The starting design is a 69-residue minibinder that meets its target, a DUF2690 domain-containing protein, mainly through one strand and two helices.

Target sequence: MAFSSTAKRAAVVAASTLALALGMTGTSHALARDGVDPNASGCSSDAFTARQAHILDRDGRTYIGVVELRYSPSCRTTWVRVQGDQPYLHGKVQRTQDYAQQECGSVDYSASLGQYYCFSPMLNDAGYTSYAFGYEVRNGVVSNEAITTIY

Starting binder: MLSYEVKGIKITAERKDGKLVVSLEADEDITPNEVARALMSFARSLGSPESENAAAMVYQAYLEEEAKK

Structure prediction before any mutation:
């Protein structure tokens, strides 16, 4: 028997309508504050981590880092922050309704956190939902990925 | 229909009525981190934000099923 049981863990999601894949416009600044820096705008001043997930090694228990879905109530915006022990961090935030994305910028080191980190520009989240991915990228290869739940 | 298999995980994707429908099957001993990795690896092979969104939604559904146990 090649597979033990099909009744164990299954999930099905019908996602979205027809993709315009060949002419994909990519991440757009379709809404106010999309692509704006959370610090320079002042939005980070009241931000909190609405969702998070641990980035773990292949053994499923060794800590690598954490991906955070940050949210500013005053601006009604969201962004991703990724923190970890190594500089190979990357992350994205995605709005569920239209697939808009923002990606981590350069990775810096925080002495106060004792960790490396990166964060993205914002997505407008007023009346929308979002989630974040956090992962490692080494020599162009993605590994050790975590995904937050939706906020 | 496209399919992607790694040890203990099977993912399929198909367009039905203009929607991208993604499904996941995983053995009981597969960790959530392994599931996330497989789903996102598959989504990236398709090269669109829609595919990543679909994979993330399947992952959310998977986590909800795990929480019932």
């Amino acid at each position: 028997m090649a597979f033990s049981s099909t009744a164990k863990r299954a999930a099905v999601v019908a996602a979205s309508t027809l993709a315009l894949a060949l002419g994909m416009t990519g991440t757009s600044h379709a809404l106010a504050r999309d692509g704006v820096d959370p610090n320079a705008s002042g939005c980070s001043s009241d931000a909190f981590t609405a969702r998070q997930a641990h980035i773990l090694d292949r053994d499923g228990r060794t800590y690598i880092g954490v991906v955070e879905l940050r949210y500013s109530p005053s601006c009604r915006t969201t962004w991703v922050r990724v923190q970890g022990d190594q500089p190979y961090l990357h992350g994205k935030v995605q709005r569920t309704q239209d697939y808009a994305q923002q990606e981590c910028g350069s990775v810096d080191y925080s002495a106060s956190l004792g960790q490396y980190y990166c964060f993205s520009p914002m997505l407008n989240d007023a009346g929308y939902t979002s989630y974040a991915f956090g992962y490692e990228v080494r020599n162009g290869v993605v590994s050790n990925e975590a995904i937050t739940t939706i906020y | 229909m496209l399919s992607y298999e790694v040890k203990g995980i099977k993912i399929t994707a198909e367009r039905k009525d203009g929607k991208l429908v993604v499904s996941l099957e995983a053995d009981e001993d597969i960790t959530p981190n392994e599931v996330a990795r497989a789903l996102m690896s598959f989504a990236r092979s398709l090269g669109s934000p829609e595919s990543e969104n679909a994979a993330a939604m399947v992952y959310q559904a998977y986590l909800e099923e795990e929480a019932k146990k």

The binder's third strand pairs, backbone to backbone, with the target strand running from Arg9 to Ala15. Its first helix sets Met40 against target Phe133 and Ile147, and its Arg44 forms a salt bridge with target Glu145. Its second helix runs from target Lys92 and Tyr99, past Tyr131, to Arg9.

All structures and mutation effects here are computed, not measured. Each variant mutates the current lead, the best binder design so far.

## Variant 1: Glu50His

Does Glu50His make this a weaker binder?

Result: Yes, it is predicted to be far weaker. Binder Glu50, early in the second helix, rests against target Tyr99. With histidine, the model finds no reliable binding arrangement, suggesting that glutamate's charge or shape matters here. The starting design remains the lead.

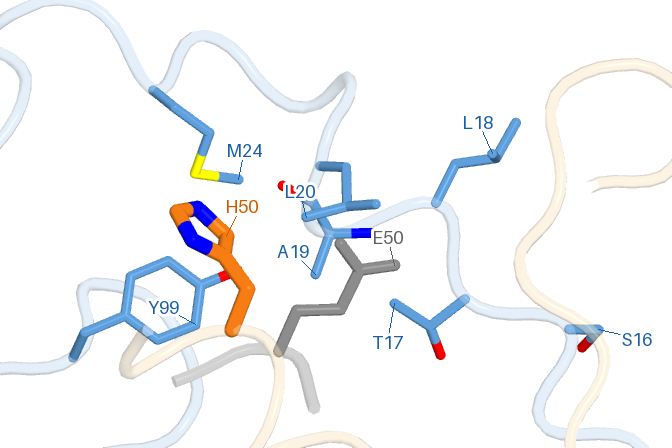
Glu50His near target Tyr99, with the old side chain gray, the new one orange and target residues blue. Each close-up shows one of several predicted models, with close polar atoms joined by dashes; some don't hold up in repeat predictions, and the text doesn't count them.

## Variant 2: Val22Trp

What would you expect from Val22Trp?

Result: Expect roughly unchanged binding, so valine stays. This third-strand position switches its backbone hydrogen bond from target Val13 to Val12, while binder Leu20, Val21 and Ser23 lose their contacts. The bulky ring seems to shift the strand pairing without a net benefit.

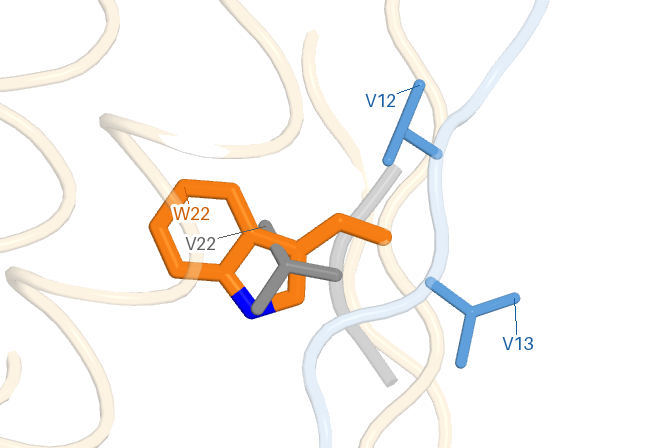
Val22Trp with target Val12 and Val13.

## Variant 3: Met40Asn

Does Met40Asn disrupt association with the target?

Result: Yes, predicted association weakens, and the lead stands. Binder Met40 lies against target Phe133, Glu145 and Ile147, whereas the variant cannot be placed with confidence. Short, polar asparagine is probably a poor cover for this largely hydrophobic patch.

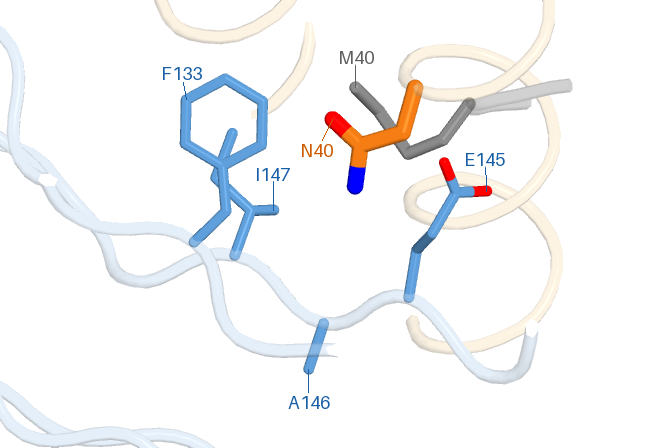
Met40Asn with target Phe133, Glu145 and Ile147.

## Variant 4: Ser23Asp + Tyr62Asn

Would Ser23Asp + Tyr62Asn be preferred over the current lead?

Result: No, the lead is predicted to bind better. Its Ser23, on the third strand, touches target Val12, and its Tyr62, on the second helix, leans on and hydrogen-bonds to target Arg9. The variant has no dependable pose, and either mutation could be responsible.

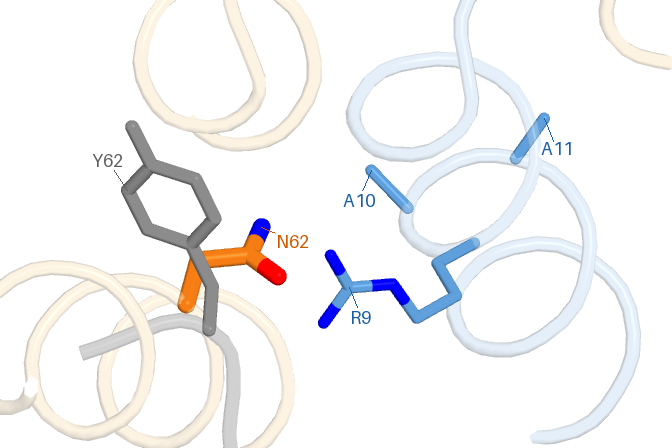
Tyr62Asn with target Arg9, Ala10 and Ala11.

## Variant 5: Lys19Leu

Is Lys19Leu affinity-enhancing, affinity-reducing or affinity-neutral?

Result: Affinity-neutral in the prediction, so it is not kept. Binder Lys19, early in the third strand, touches target Ser16. Leucine finds no lasting partner, and binder residues 20 to 22 lose contacts too. Those losses do not explain the even outcome.

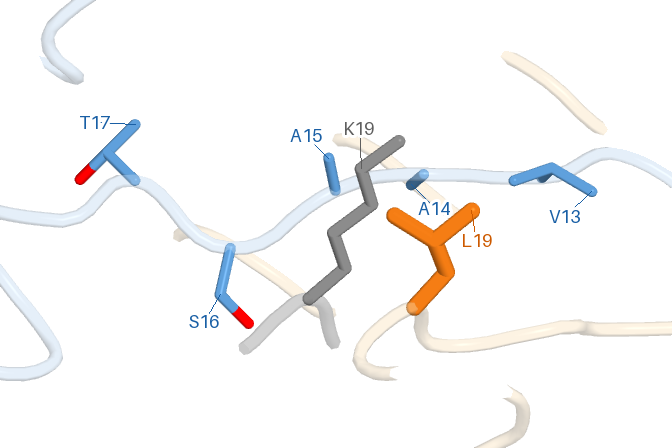
Lys19Leu beside target residues Val13 to Thr17.

## Variant 6: Val22Met

Any binding penalty from Val22Met?

Result: None; it is a predicted bonus, and this becomes the current lead. The contacts offer little explanation. Valine's backbone hydrogen bond to target Val13 gives way to a glancing touch, and binder Ser23 loses its contact with target Val12. Flexible methionine may simply fit the local space better.

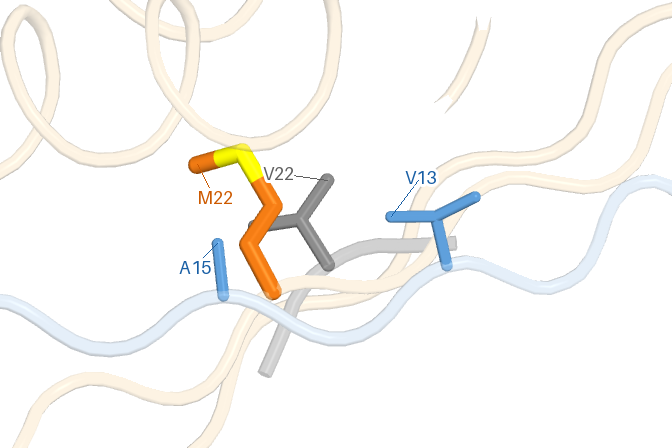
Val22Met with target Val13 and Ala15.

## Variant 7: Leu20Tyr + Asp27Leu

Is the binder weaker with Leu20Tyr + Asp27Leu?

Result: Yes, far weaker by prediction, and both are dropped. At one end of the third strand, Leu20 grazes target Ala15 and Ser16, while tyrosine makes backbone hydrogen bonds with target Thr17. At the other, Asp27's backbone bond to target Arg9 is replaced by leucine touching target Phe3. These new partners may reflect a less favorable strand alignment.

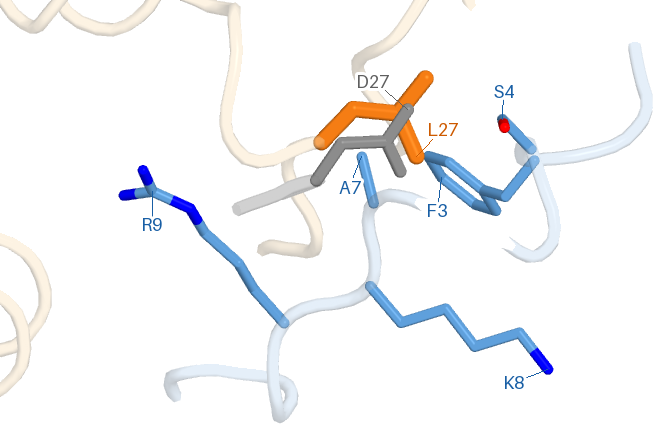
Asp27Leu with target Phe3, Lys8 and Arg9.

## Variant 8: Met22Phe + Gln60Arg

What should we expect from Met22Phe + Gln60Arg?

Result: Expect much weaker binding; the lead holds. Binder Phe22 regains the backbone bond to target Val13. On the second helix, Arg60 touches target Ile150 but lacks glutamine's hydrogen bond to its backbone. Binder Asn53 also loses its bonds to target Gln94 and Tyr131, so one or both mutations may unseat this helix.

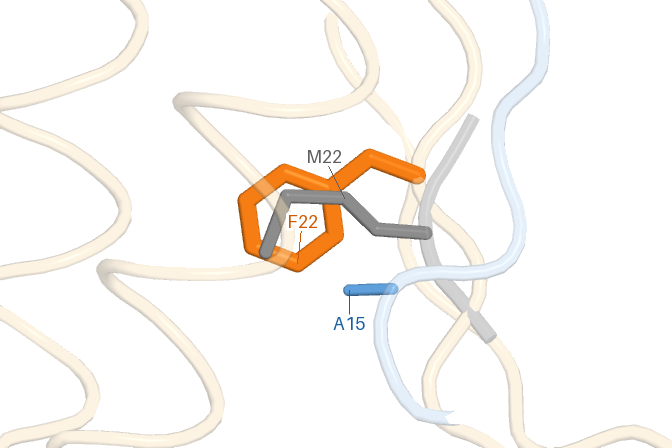
Met22Phe with target Ala15.

## Variant 9: Met57Lys

Does Met57Lys disrupt association?

Result: No, modelled association is about the same, and methionine stays. Binder Met57, midway along the second helix, only brushes target Ala15 and Ile150, while lysine rests on target Val13. Its long, unbranched chain may be a passable stand-in despite the charge.

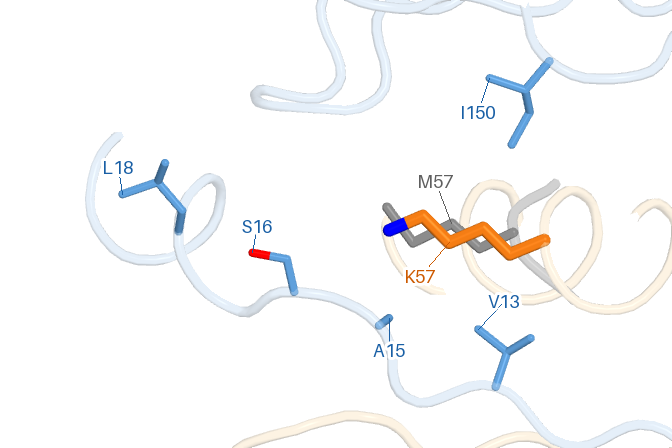
Met57Lys with target Val13, Ala15 and Ile150.

## Variant 10: Met57Leu

Would Met57Leu be preferred for engaging the target?

Result: No, the current lead has better predicted binding. Leucine firms up methionine's light contact with target Ile150, but binder Asn53 loses its hydrogen bonds to target Gln94 and Tyr131. A branched side chain may buy local packing at the expense of the helix's overall fit.

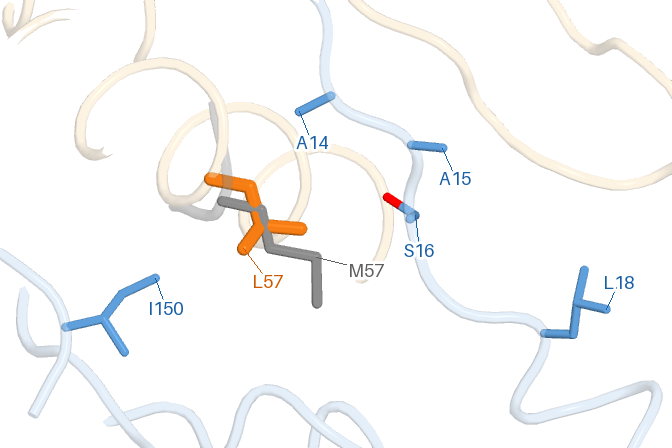
Met57Leu with target Ala15 and Ile150.

## Variant 11: Asn53Trp + Leu63Ala

Does Asn53Trp + Leu63Ala count as enhancing, reducing or neutral?

Result: Affinity-enhancing in the model, and both second-helix mutations join the lead. Binder Asn53 hydrogen-bonds to target Gln94, Thr96 and Tyr131. Tryptophan instead spreads across target Val13, Ala15, Thr96 and Tyr99, with a backbone bond to Gln94, plausibly bridging two parts of the site. Binder Leu63 only skims target Thr149, and alanine makes no stable contact. First-helix contacts shift too, and neither mutation can be credited alone.

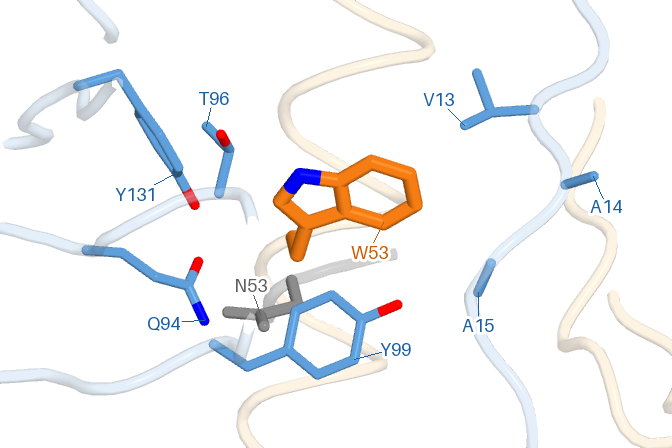
Asn53Trp with target Val13, Ala15, Gln94, Thr96, Tyr99 and Tyr131.

## Variant 12: Gln60Leu

Is there a binding penalty for Gln60Leu?

Result: None; predicted binding improves, and leucine is carried forward. Binder Gln60 hydrogen-bonds to the backbone of target Thr148 and touches target Thr149. Leucine gives up the bond, keeps the touch and adds target Ile147. Hydrophobic packing appears to be worth more here than the polar contact.

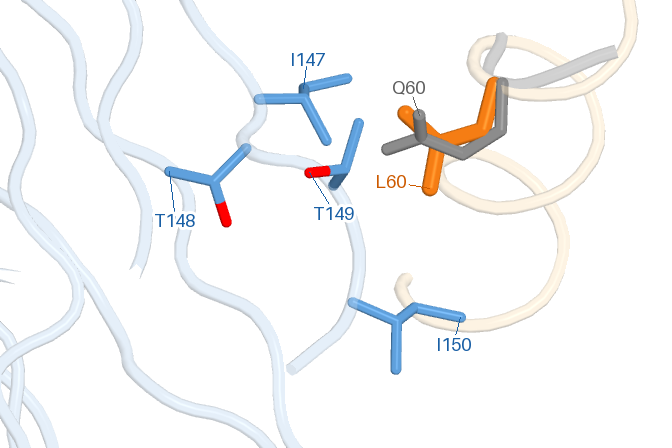
Gln60Leu beside target residues Ile147 to Ile150.

## Variant 13: Glu28Phe + Glu50Val

Might Glu28Phe + Glu50Val make a weaker binder?

Result: Yes, a far weaker one in the prediction, so neither is kept. Binder Glu28, in the loop after the third strand, shares a backbone bond with target Ala7 and touches target Arg9. Binder Glu50 lies on target Tyr99. Making both hydrophobic leaves no trustworthy pose, which echoes Glu50His but does not isolate either position.

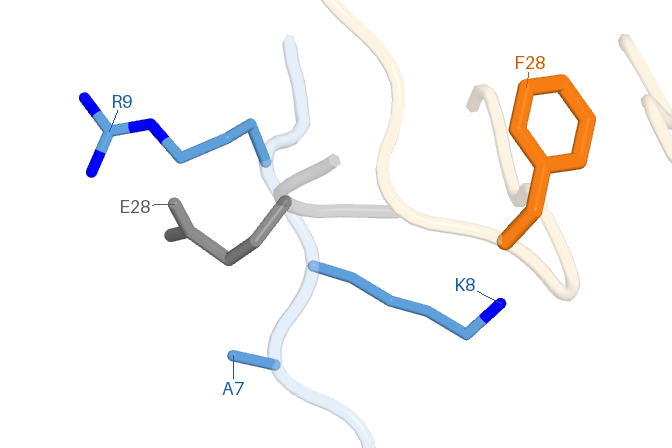
Glu28Phe laid onto the earlier design's pose, with target Ala7, Lys8 and Arg9.

## Variant 14: Leu46Tyr + Glu52Gln

What would you expect with Leu46Tyr + Glu52Gln?

Result: Expect far weaker binding, leaving the lead unchanged. Binder Leu46, on the first helix, has no regular target contact. Binder Glu52, on the second, forms a salt bridge with target Lys92, hydrogen-bonds to target Gln101 and touches target Phe133. The variant has no convincing placement. Losing the charge is a plausible cause, though tyrosine may contribute.

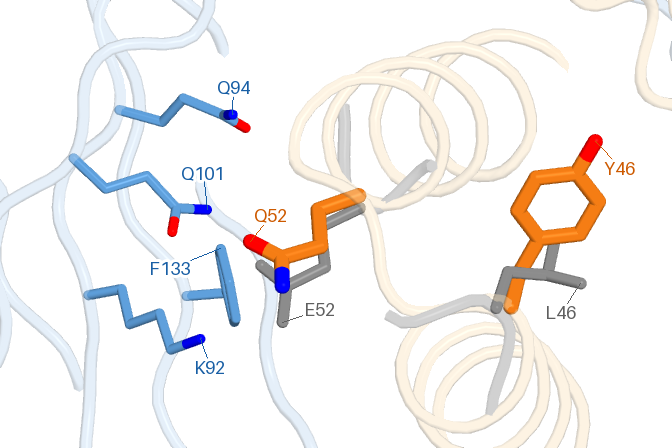
Leu46Tyr + Glu52Gln laid onto the earlier design's pose, with target Lys92, Gln101 and Phe133.

## Variant 15: Glu52Met

Does Glu52Met disrupt the binder's association?

Result: Yes, predicted association is badly disrupted, and glutamate stays. The model no longer settles on a complex. Methionine has similar reach but cannot replace the salt bridge to target Lys92 or the hydrogen bond to target Gln101, suggesting that packing alone is not enough here.

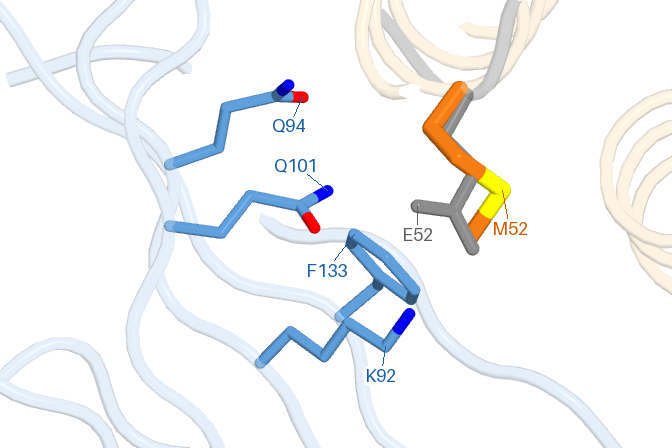
Glu52Met laid onto the earlier design's pose, with target Lys92, Gln101 and Phe133.

## Variant 16: Glu28Lys

Would Glu28Lys be preferred over the current lead?

Result: No; neither is predicted to bind better, so the lead stays. Lysine gives up glutamate's contacts with target Ala7 and Arg9, and binder Trp53 loses touch with target Val13. Tolerating a charge reversal suggests this loop position is secondary. It also casts suspicion on Glu50Val in variant 13, although phenylalanine could behave differently from lysine.

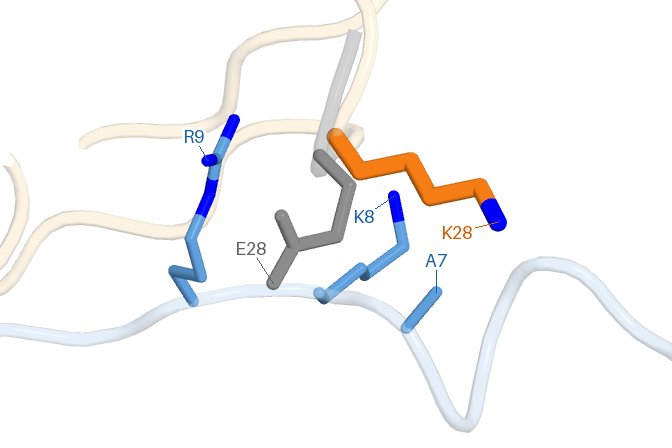
Glu28Lys with target Ala7, Lys8 and Arg9.

## Variant 17: Tyr62Arg

How would you categorize Tyr62Arg: enhancing, reducing or neutral?

Result: Strongly affinity-reducing, as computed, so tyrosine stays. Binder Tyr62 lies against target Arg9, and the variant cannot be positioned reliably. An aromatic ring suits arginine's flat, positive head, whereas a second arginine probably repels it. The setback in variant 4, which also removes the ring, fits this reading.

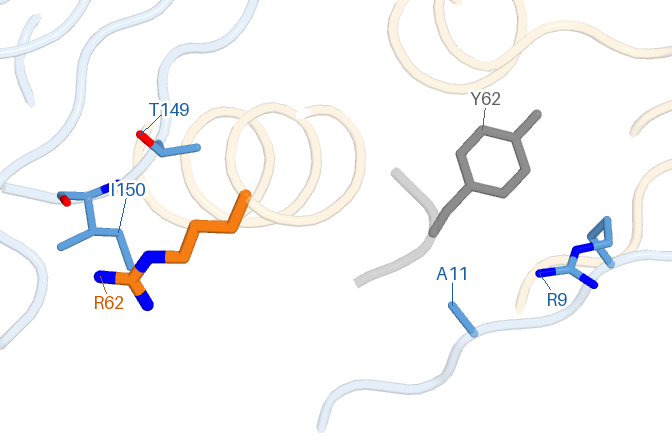
Tyr62Arg laid onto the earlier design's pose, with target Arg9 and Ala11.

## Variant 18: Met57Tyr

Any binding penalty from Met57Tyr?

Result: Yes, a large predicted penalty, and the lead holds. Binder Met57 now nestles among target Val13, Tyr131 and Ile150. With tyrosine, no well-defined complex emerges, perhaps because a rigid ring cannot adapt to the space that methionine fills.

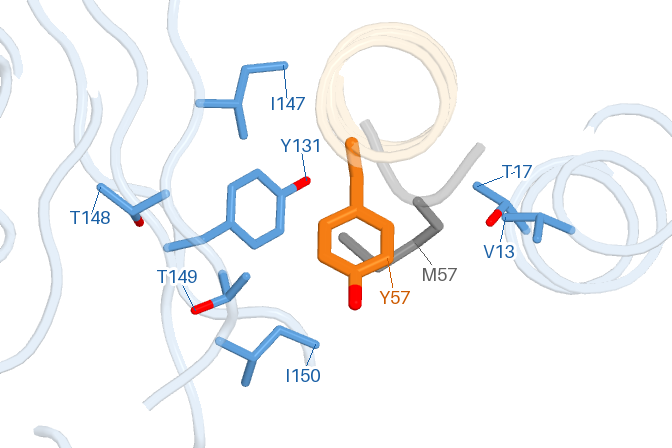
Met57Tyr with target Val13, Tyr131 and Ile150.

## Variant 19: Met57Leu

Does Met57Leu, applied to the current lead, make a weaker binder?

Result: Yes, predicted binding is far weaker, and methionine stays. Leucine is also hydrophobic, yet exchanging the side chain that touches target Val13, Tyr131 and Ile150 leaves the pose uncertain. The drop is larger than in variant 10, possibly because the position is now more closely packed and less tolerant of branching.

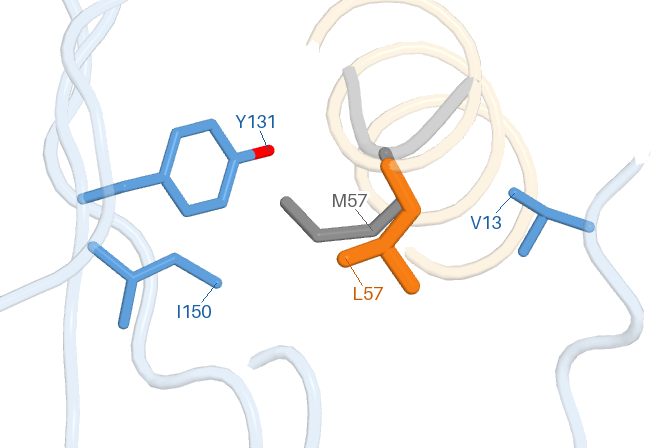
Met57Leu laid onto the earlier design's pose, with target Val13, Tyr131 and Ile150.

## The best design

The best design is variant 12, which carries Val22Met + Asn53Trp + Gln60Leu + Leu63Ala. It is predicted to bind far better than the start, and its interface is modelled with confidence.

Final binder: MLSYEVKGIKITAERKDGKLVMSLEADEDITPNEVARALMSFARSLGSPESEWAAAMVYLAYAEEEAKK

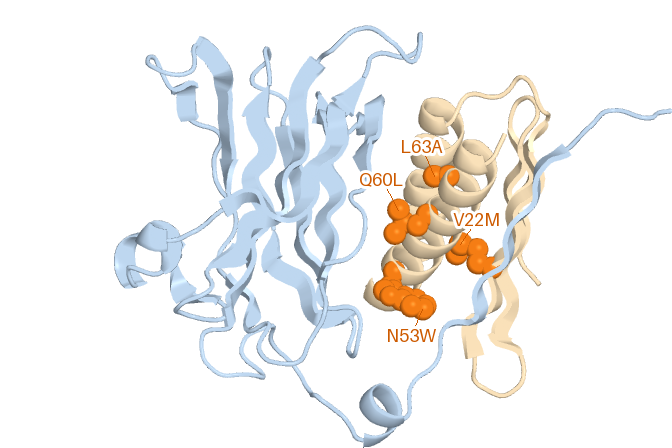
The whole final complex, with the target pale blue, the binder pale orange and side chains that differ from the start as orange spheres.

## What this target wants

The predictions favor a binder that pairs a strand with target residues Arg9 to Ala15 and covers the neighboring surface with helices. On that strand, methionine does best of the residues tried at position 22, though its contacts do not show why.

On the binder's helices, they favor hydrophobic side chains of particular shapes: Met40 against target Phe133 and Ile147, flexible Met57 among target Val13, Tyr131 and Ile150, and Leu60 against target Ile147 and Thr149. A broad Trp53 reaching from target Val13 to Tyr99 is also favored, though tested only alongside Ala63. The binder should keep an acidic Glu52 facing target Lys92, Glu50 beside target Tyr99, and an aromatic Tyr62 against target Arg9.

Binder positions 19 and 28 look more forgiving. The predictions argue against a short polar residue at 40, replacing either glutamate at 50 or 52, leucine or tyrosine at 57, and a positive charge at 62.